Engineer: A phenylalanine on one of the target's helices stands out at this site. The target is a tail assembly chaperone from Sphingomonadaceae, possibly just one domain, and the binder is a 76-residue helical minibinder.

Target sequence: MGSLKDVVVKRETVKTAGGDFTVGPLTASDILAIYVAHRGGLQSIFDAYKSGKDPAGIIIDIIATFPDIAAEVIARAADGDECDEATITTARTLDFGAQLDAIEKVGALTVSSVGGLGNLAALVERLAGSLNATMAQQESLSPDGSKTSASSAPSS

Starting binder: SSIAVEAAEAMDEVIENTDDPEEAAEKLEEIAEEAIEEIEEEAEEEEEDEEEILEEMFIVQLANLFAILRIRRRRS

Co-folded model of the target and the binder:
């Protein structure tokens, strides 16, 4: 019968001038961590671009303007739980074409792994709600926050 | 479900049902724009925290980006 160890996580190969590596999907935890660490930069980029624009243009701007975001996406997708600062540093040094190719592949794998955009959105929303509840709790312990204590949004 | 989740589900339908990439991109843009307007209207009515508004808008924009990437990948 099917068991968890028999589940194959899809990976894709990224070819670089210095050698090849593979990437898999980001987990929901990875997405939330990247959002939390880089929310200002991500919001700035999305505000600058309208819906329906060529997605390569947005990814190019991420690589050019916020290279730490690009590196973290690639590193987490490549090494998973073994990702560390050395992995992120290596991802940052990849040639531009490899970074673009990797990010596009990671995006497609991530949506496919969760079963579609609706599921992805629901997961991110639920985790963001949990993070907001945790942050509100921490602000109560060291009060300087302007936020009221708020419960997380119920999951659907 | 939230406005952002409903928008993302509509985007899934566009990808599944629209073969022409330029037509699909136009529909995705309409979905994203309508969702953002709806989030802004709901935020004014309910006095939502600005951070929660930005998070919901981020989710819509992220879903739209991934939708466009899926359309492009189907063609290559």

How do they meet?

Analyst: Every structure and binding effect here is a computed prediction, with no measurement behind it. That phenylalanine is the target's Phe46, and the binder's third helix lays Phe58, Gln61 and Leu65 against it. Further along, binder Phe66 meets target Gly107, Val111 and Leu120. The binder's first helix lies beside the target's stretch from Gly116 to Ala122.

Engineer: What does R72F do, late in the third helix?

Analyst: It is predicted to be neutral. Binder Arg72 forms a salt bridge with target Asp54 and rests against Pro55. Phenylalanine keeps only the proline contact, so that bridge seems dispensable. The starting design stays.

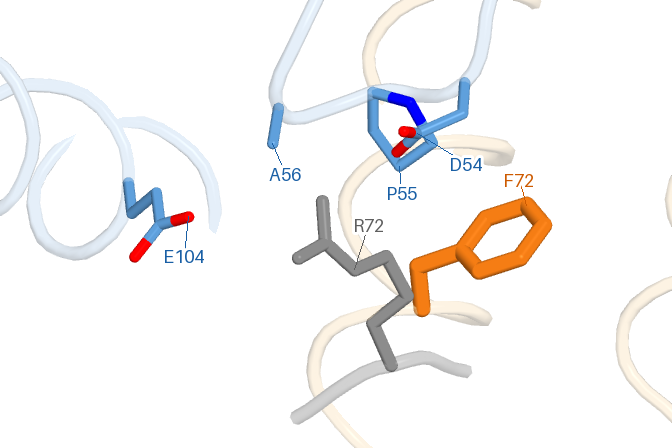
R72F near target Asp54 and Pro55, with the old side chain gray, the new one orange and target residues blue. Only one of the repeated predictions is pictured each time, with dashes for its possible hydrogen bonds; the text follows the consensus of the predictions, so the two can differ.

Engineer: And L69I/R73K, in the same region?

Analyst: Affinity is expected to stay about the same. Binder Leu69 lies against target Pro55 and Ile59, whereas isoleucine only grazes Ile59, Glu104 and Ala108. Lysine at 73 exchanges arginine's salt bridge to target Glu12 for contact with Ala108. Both changes preserve the chemical class, and neither is kept.

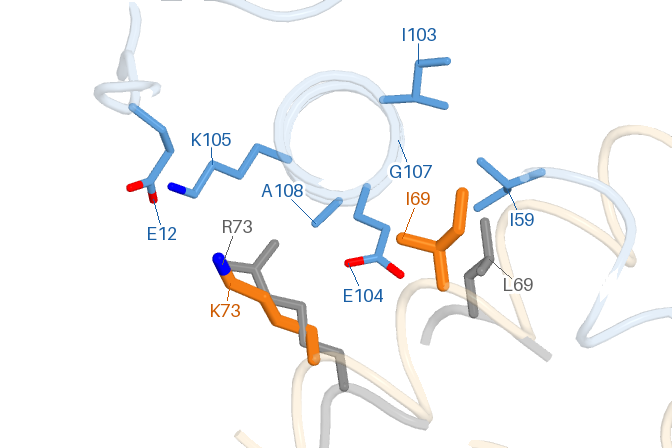
L69I/R73K beside target Glu12, Ile59, Glu104 and Ala108.

Engineer: What about D12M/A67I, in the first and third helices?

Analyst: This mutant is expected to be a much weaker binder, and it has no reliable modelled placement. Binder Asp12 normally sits against target Gly116 and Leu117 and hydrogen-bonds to the backbone of Leu117 and Gly118, which methionine is poorly equipped to do. Ala67 only brushes Leu117, and isoleucine might crowd it. Either change could be responsible, and both are dropped.

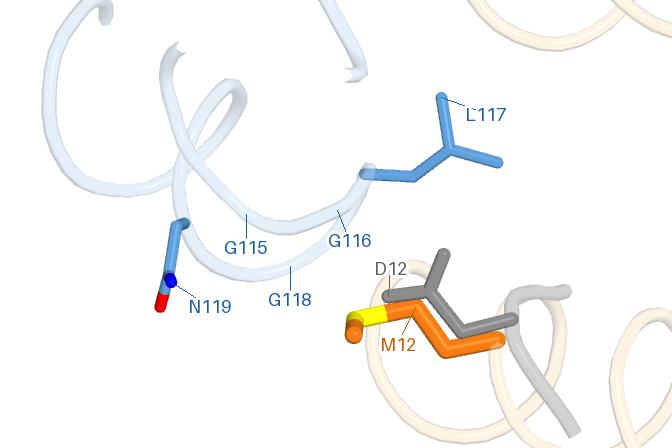
D12M laid onto the earlier design's pose, near target Gly116, Leu117 and Gly118.

Engineer: How does N64H/R73V fare, with both changes in the third helix?

Analyst: It is expected to enhance affinity and becomes the best design so far. Binder Asn64 hardly reaches target Ser51 and Gly52, while histidine meets Pro55. Valine at 73 gives up the Glu12 salt bridge and settles against Glu104 and Ala108. Binder Leu62, Leu65 and Leu69 gain contacts too, although Arg72 loses its bridge to Asp54. Closer nonpolar packing may outweigh the lost charge pairs, but the credit is shared.

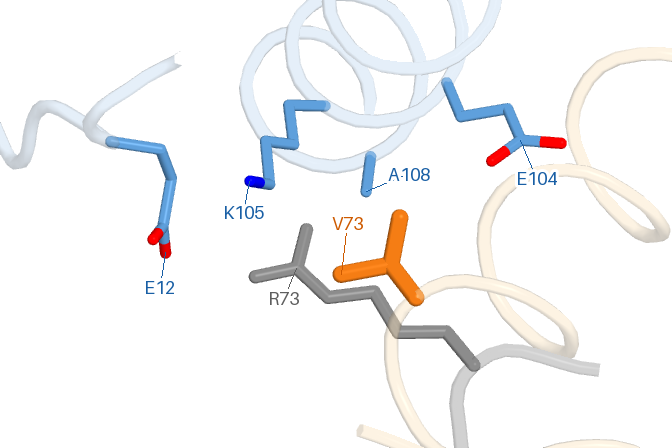
R73V with target Glu12, Glu104 and Ala108.

Engineer: What happens with I15P, in the first helix?

Analyst: The predicted effect is neutral. Binder Ile15 just skims target Leu117, and proline makes no lasting contact, while binder Arg70 picks up Leu117. Proline often disrupts helices, but this peripheral position appears to tolerate it. The change is not kept.

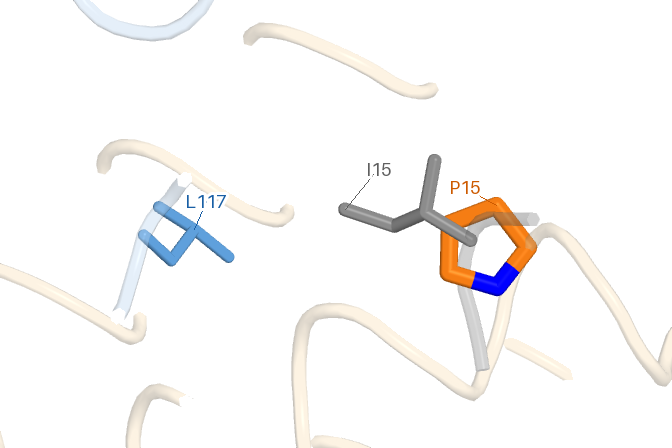
I15P next to target Leu117.

Engineer: And D12T on its own?

Analyst: That is expected to hurt badly, so it is discarded. Threonine only grazes target Leu117 and Gly118, losing aspartate's backbone hydrogen bonds. Binder Gln61 also loses a hydrogen bond to the Phe46 backbone, and His64 leaves Pro55. Carboxylates pair well with exposed backbone amides at the start of a helix, which is probably Asp12's role here.

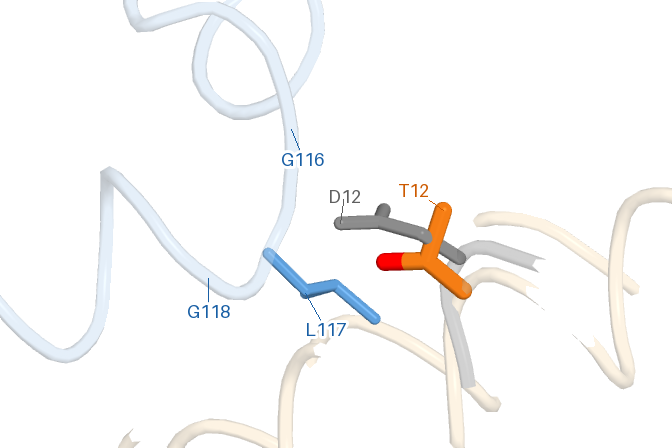
D12T facing target Gly116, Leu117 and Gly118.

Engineer: What about D12E/L62R, in the first and third helices?

Analyst: A large drop in affinity is predicted, with no dependable bound arrangement, and neither change survives. Glutamate keeps the charge of binder Asp12 but may be too long for the same backbone bonds. Binder Leu62 lies between target Phe46 and Val124, an oily setting that should suit arginine poorly. This mutant cannot separate those explanations.

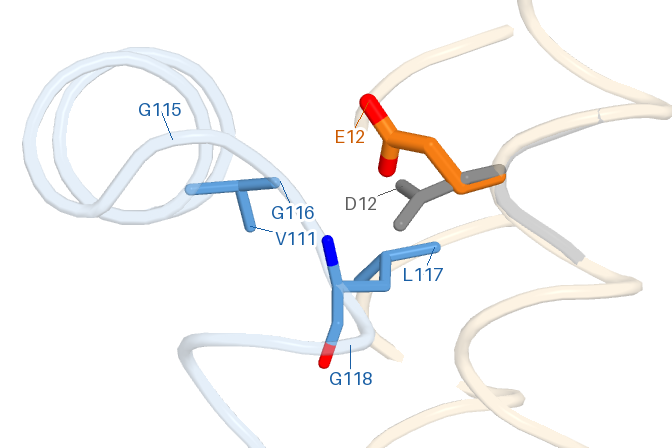
D12E laid onto the earlier design's pose, near target Gly116, Leu117 and Gly118.

Engineer: How does M57K do, in the third helix?

Analyst: It is predicted to be beneficial, and it joins the best design so far. Neither methionine nor lysine holds a steady contact with the target, although neighboring binder Phe58 gains one with target Arg39. Lysine may suit an exposed position on this acidic binder, but the contacts do not really explain the gain.

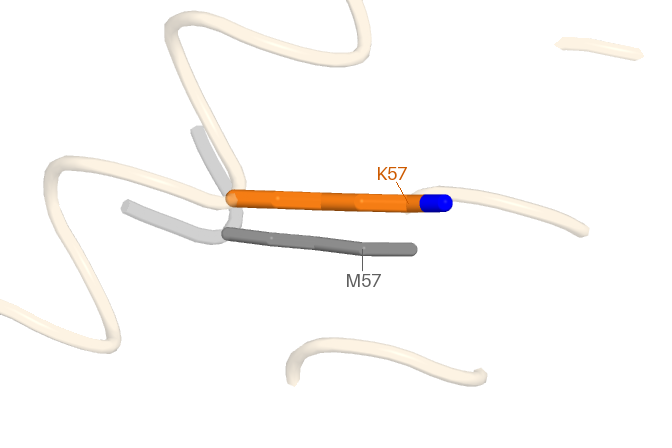
M57K, with no target residue close enough to be drawn.

Engineer: And S2H/I59R, at the amino terminus and in the third helix?

Analyst: Expect a far weaker binder, whose position on the target is uncertain. Binder Ser2 has no persistent contact in the best design so far, but binder Ile59 nestles against target Ala121, Val124 and Glu125. Despite the nearby glutamate, that spot probably needs a compact hydrophobic side chain. Arginine is the likelier culprit, though not isolated, and both changes are dropped.

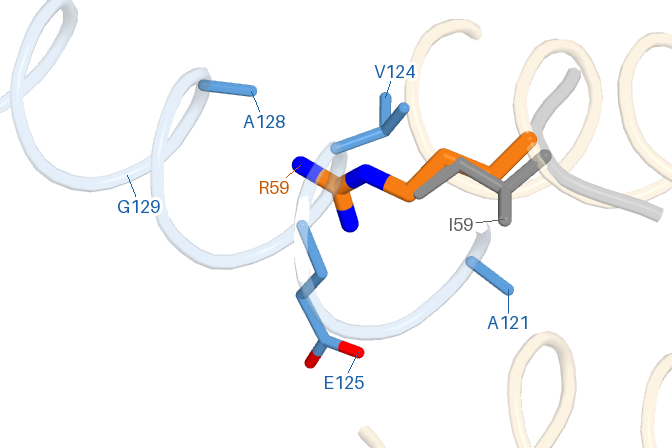
I59R among target Ala121, Val124, Glu125 and Ala128.

Engineer: What does L54A/L69I do, toward opposite ends of the third helix?

Analyst: It is expected to reduce affinity and is set aside. Binder Leu54 brushes target Gln43, and alanine brushes Tyr35 instead. Isoleucine at 69 retains leucine's contacts with target Ile59 and Glu104 and adds Gly107. Meanwhile binder Phe58 leaves Arg39, Leu42 and Gln43 for Ile31. That shift may be the cost, though which change drives it is unclear.

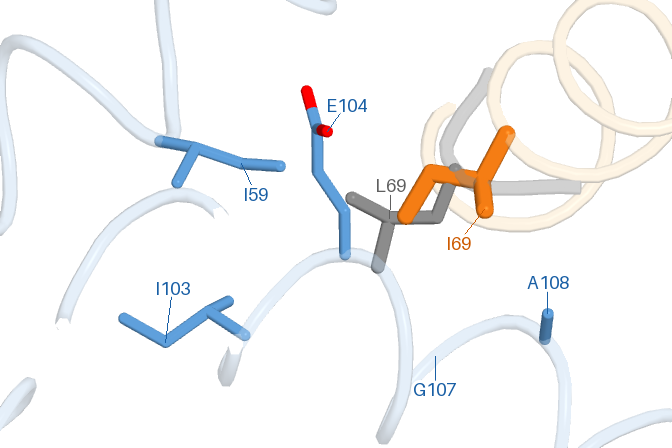
L69I near target Ile59, Glu104 and Gly107.

Engineer: And I68V, which removes one carbon from a third-helix side chain?

Analyst: It is predicted to be strongly deleterious, so isoleucine stays. Binder Ile68 covers target Pro55 and Ala56, while valine reaches only Pro55. Binder Phe58 again loses Arg39, Leu42 and Gln43, and Glu29 gains a hydrogen bond to the target's Gly52 backbone. The shorter side chain may let the whole helix settle differently.

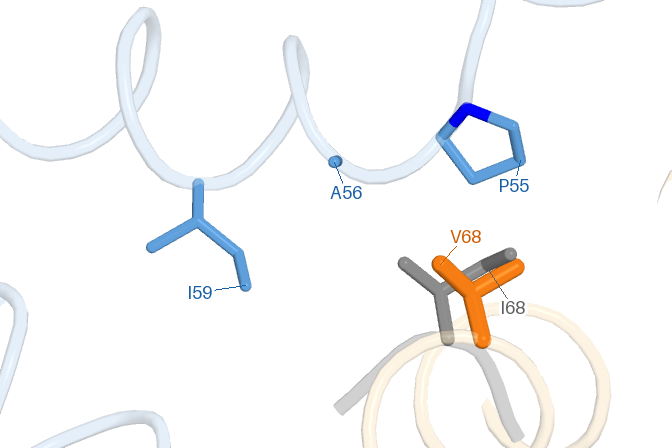
I68V beside target Pro55 and Ala56.

Engineer: What about R70V/S76Q, in the third helix and at the carboxyl terminus?

Analyst: This pair is expected to help, and both changes enter the best design so far. Binder Arg70 touches target Val111, whereas valine touches both Val111 and Ala108, a good chemical match for that nonpolar patch. Ser76 has no stable partner, but glutamine hydrogen-bonds to target Glu104. Binder Leu69 also gains Gly107. Either change could contribute.

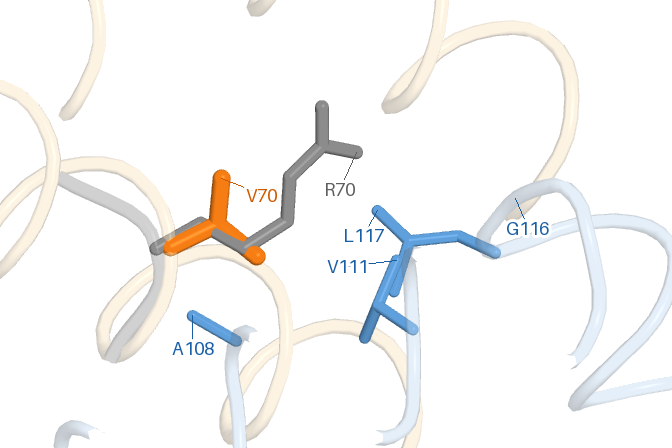
R70V with target Ala108 and Val111.

Engineer: How does L54E/I68Y fare, both in the third helix?

Analyst: Little change in affinity is expected, and the pair is not adopted. Binder Leu54 has no regular contact, while glutamate comes near the like charge of target Asp47. Tyrosine at 68 extends the contact from Pro55 to Ala56 and target Ile59, and binder Glu33 gains a salt bridge with Lys53. Position 68 seems to accept extra bulk, although gains and repulsion could be cancelling.

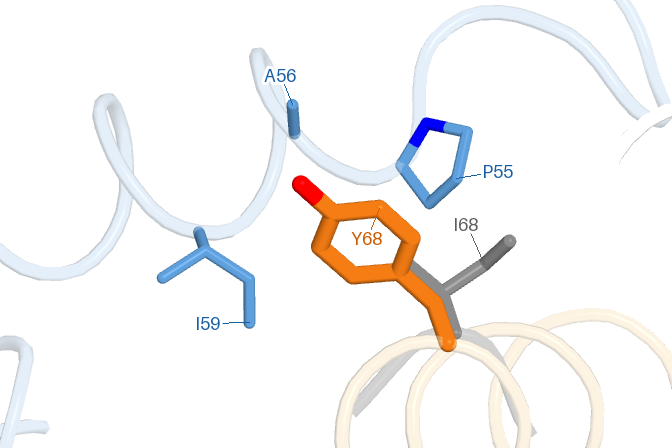
I68Y against target Pro55, Ala56 and Ile59.

Engineer: And Q61F/A63I, midway along that helix?

Analyst: The pair is predicted to be neutral and is left out. Binder Gln61 touches target Phe46, and phenylalanine adds Ile45, Tyr49 and Ile58. Ala63 scarcely meets Leu117, while isoleucine engages Leu117, Leu120 and Ala121. However, binder Phe58 loses Arg39 and Gln43, and Leu62 loses Phe46. The new packing may simply displace the old.

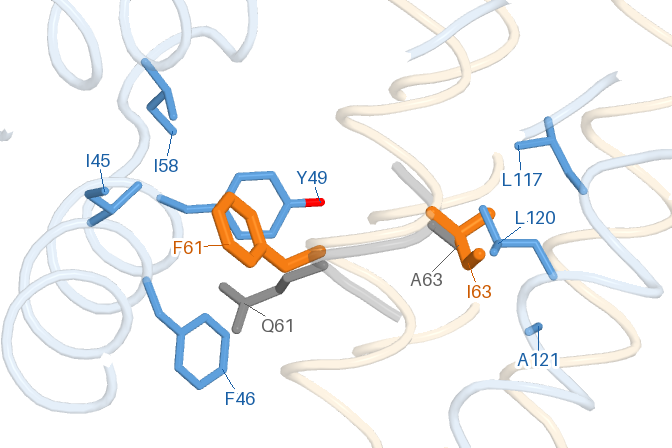
Q61F/A63I among target Ile45, Phe46, Tyr49, Ile58, Leu117, Leu120 and Ala121.

Engineer: What if H64N restores the original asparagine?

Analyst: Predicted affinity is essentially unchanged, and histidine stays. Neither side chain at binder position 64 now keeps a steady target contact. This suggests that R73V supplied the earlier gain from N64H/R73V, though the surrounding design has changed since.

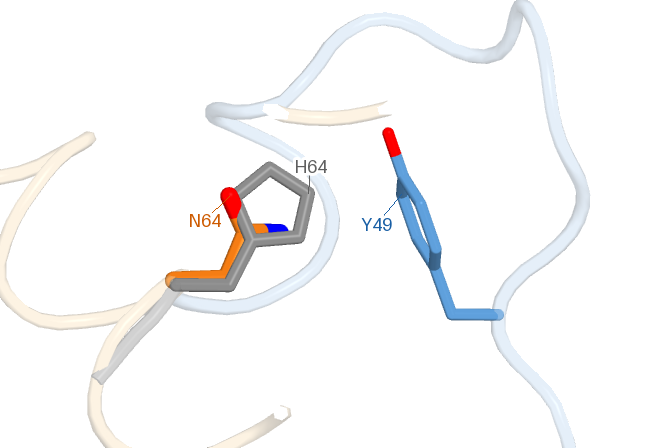
H64N near target Tyr49.

Engineer: What does E52I/L69E do, early and late in the third helix?

Analyst: It is expected to reduce affinity sharply and is rejected. Binder position 52 makes no lasting contact with either side chain. Leu69 sits against target Ile59, Glu104 and Gly107, whereas glutamate keeps only Ile59 and brings its charge close to Glu104. Binder Phe58 also slips from Arg39 and Leu42. Repulsion at 69 is the plausible cause, although E52I cannot be excluded.

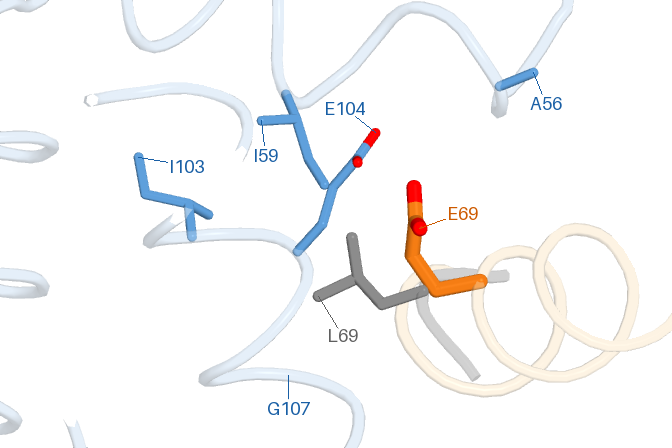
L69E beside target Ile59, Glu104 and Gly107.

Engineer: And H64N/Q76S, returning both positions to their starting residues?

Analyst: The prediction is neutral, so the best design so far stands. Binder position 64 still lacks a steady partner, and serine at 76 loses glutamine's hydrogen bond to target Glu104. That terminal bond seems to add little, pointing to R70V as the useful half of R70V/S76Q.

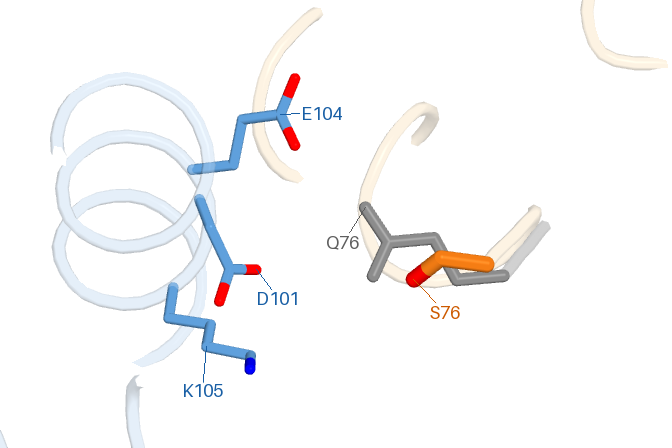
Q76S near target Asp101, Glu104 and Lys105.

Engineer: Which design comes out best overall?

Analyst: The one carrying M57K/N64H/R70V/R73V/S76Q. It is expected to be a much stronger binder than the start, and its interface is modelled with confidence.

Final binder: SSIAVEAAEAMDEVIENTDDPEEAAEKLEEIAEEAIEEIEEEAEEEEEDEEEILEEKFIVQLAHLFAILVIRVRRQ

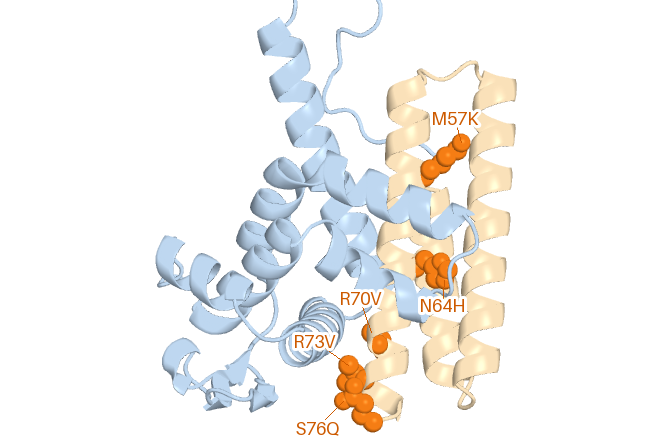
The final complex, with the target pale blue, the binder pale orange and side chains that differ from the start as orange spheres.

Engineer: So what does this target want from a binder?

Analyst: The predictions favor a hydrophobic helical face with a polar anchor alongside it. The anchor is binder Asp12, bonded to the backbone of target Leu117 and Gly118. On the face, binder Phe58, Leu62 and Leu65 surround target Phe46, Ile59 meets Ala121 and Val124, and Phe66 meets Val111 and Leu120. Binder position 68 appears to need at least isoleucine's bulk beside target Pro55, and 69 a nonpolar side chain such as leucine. Valines at 70 and 73 suit the patch around target Ala108, and lysine is favored over methionine at 57, away from direct contact.

The predictions argue against replacing Asp12 or shrinking Ile68 and, less directly, against charges at binder positions 59, 62 and 69. Extra bulk at 61 and 63 brings no predicted gain, and designs that pull Phe58 away from target Arg39 and Leu42 consistently fare worse.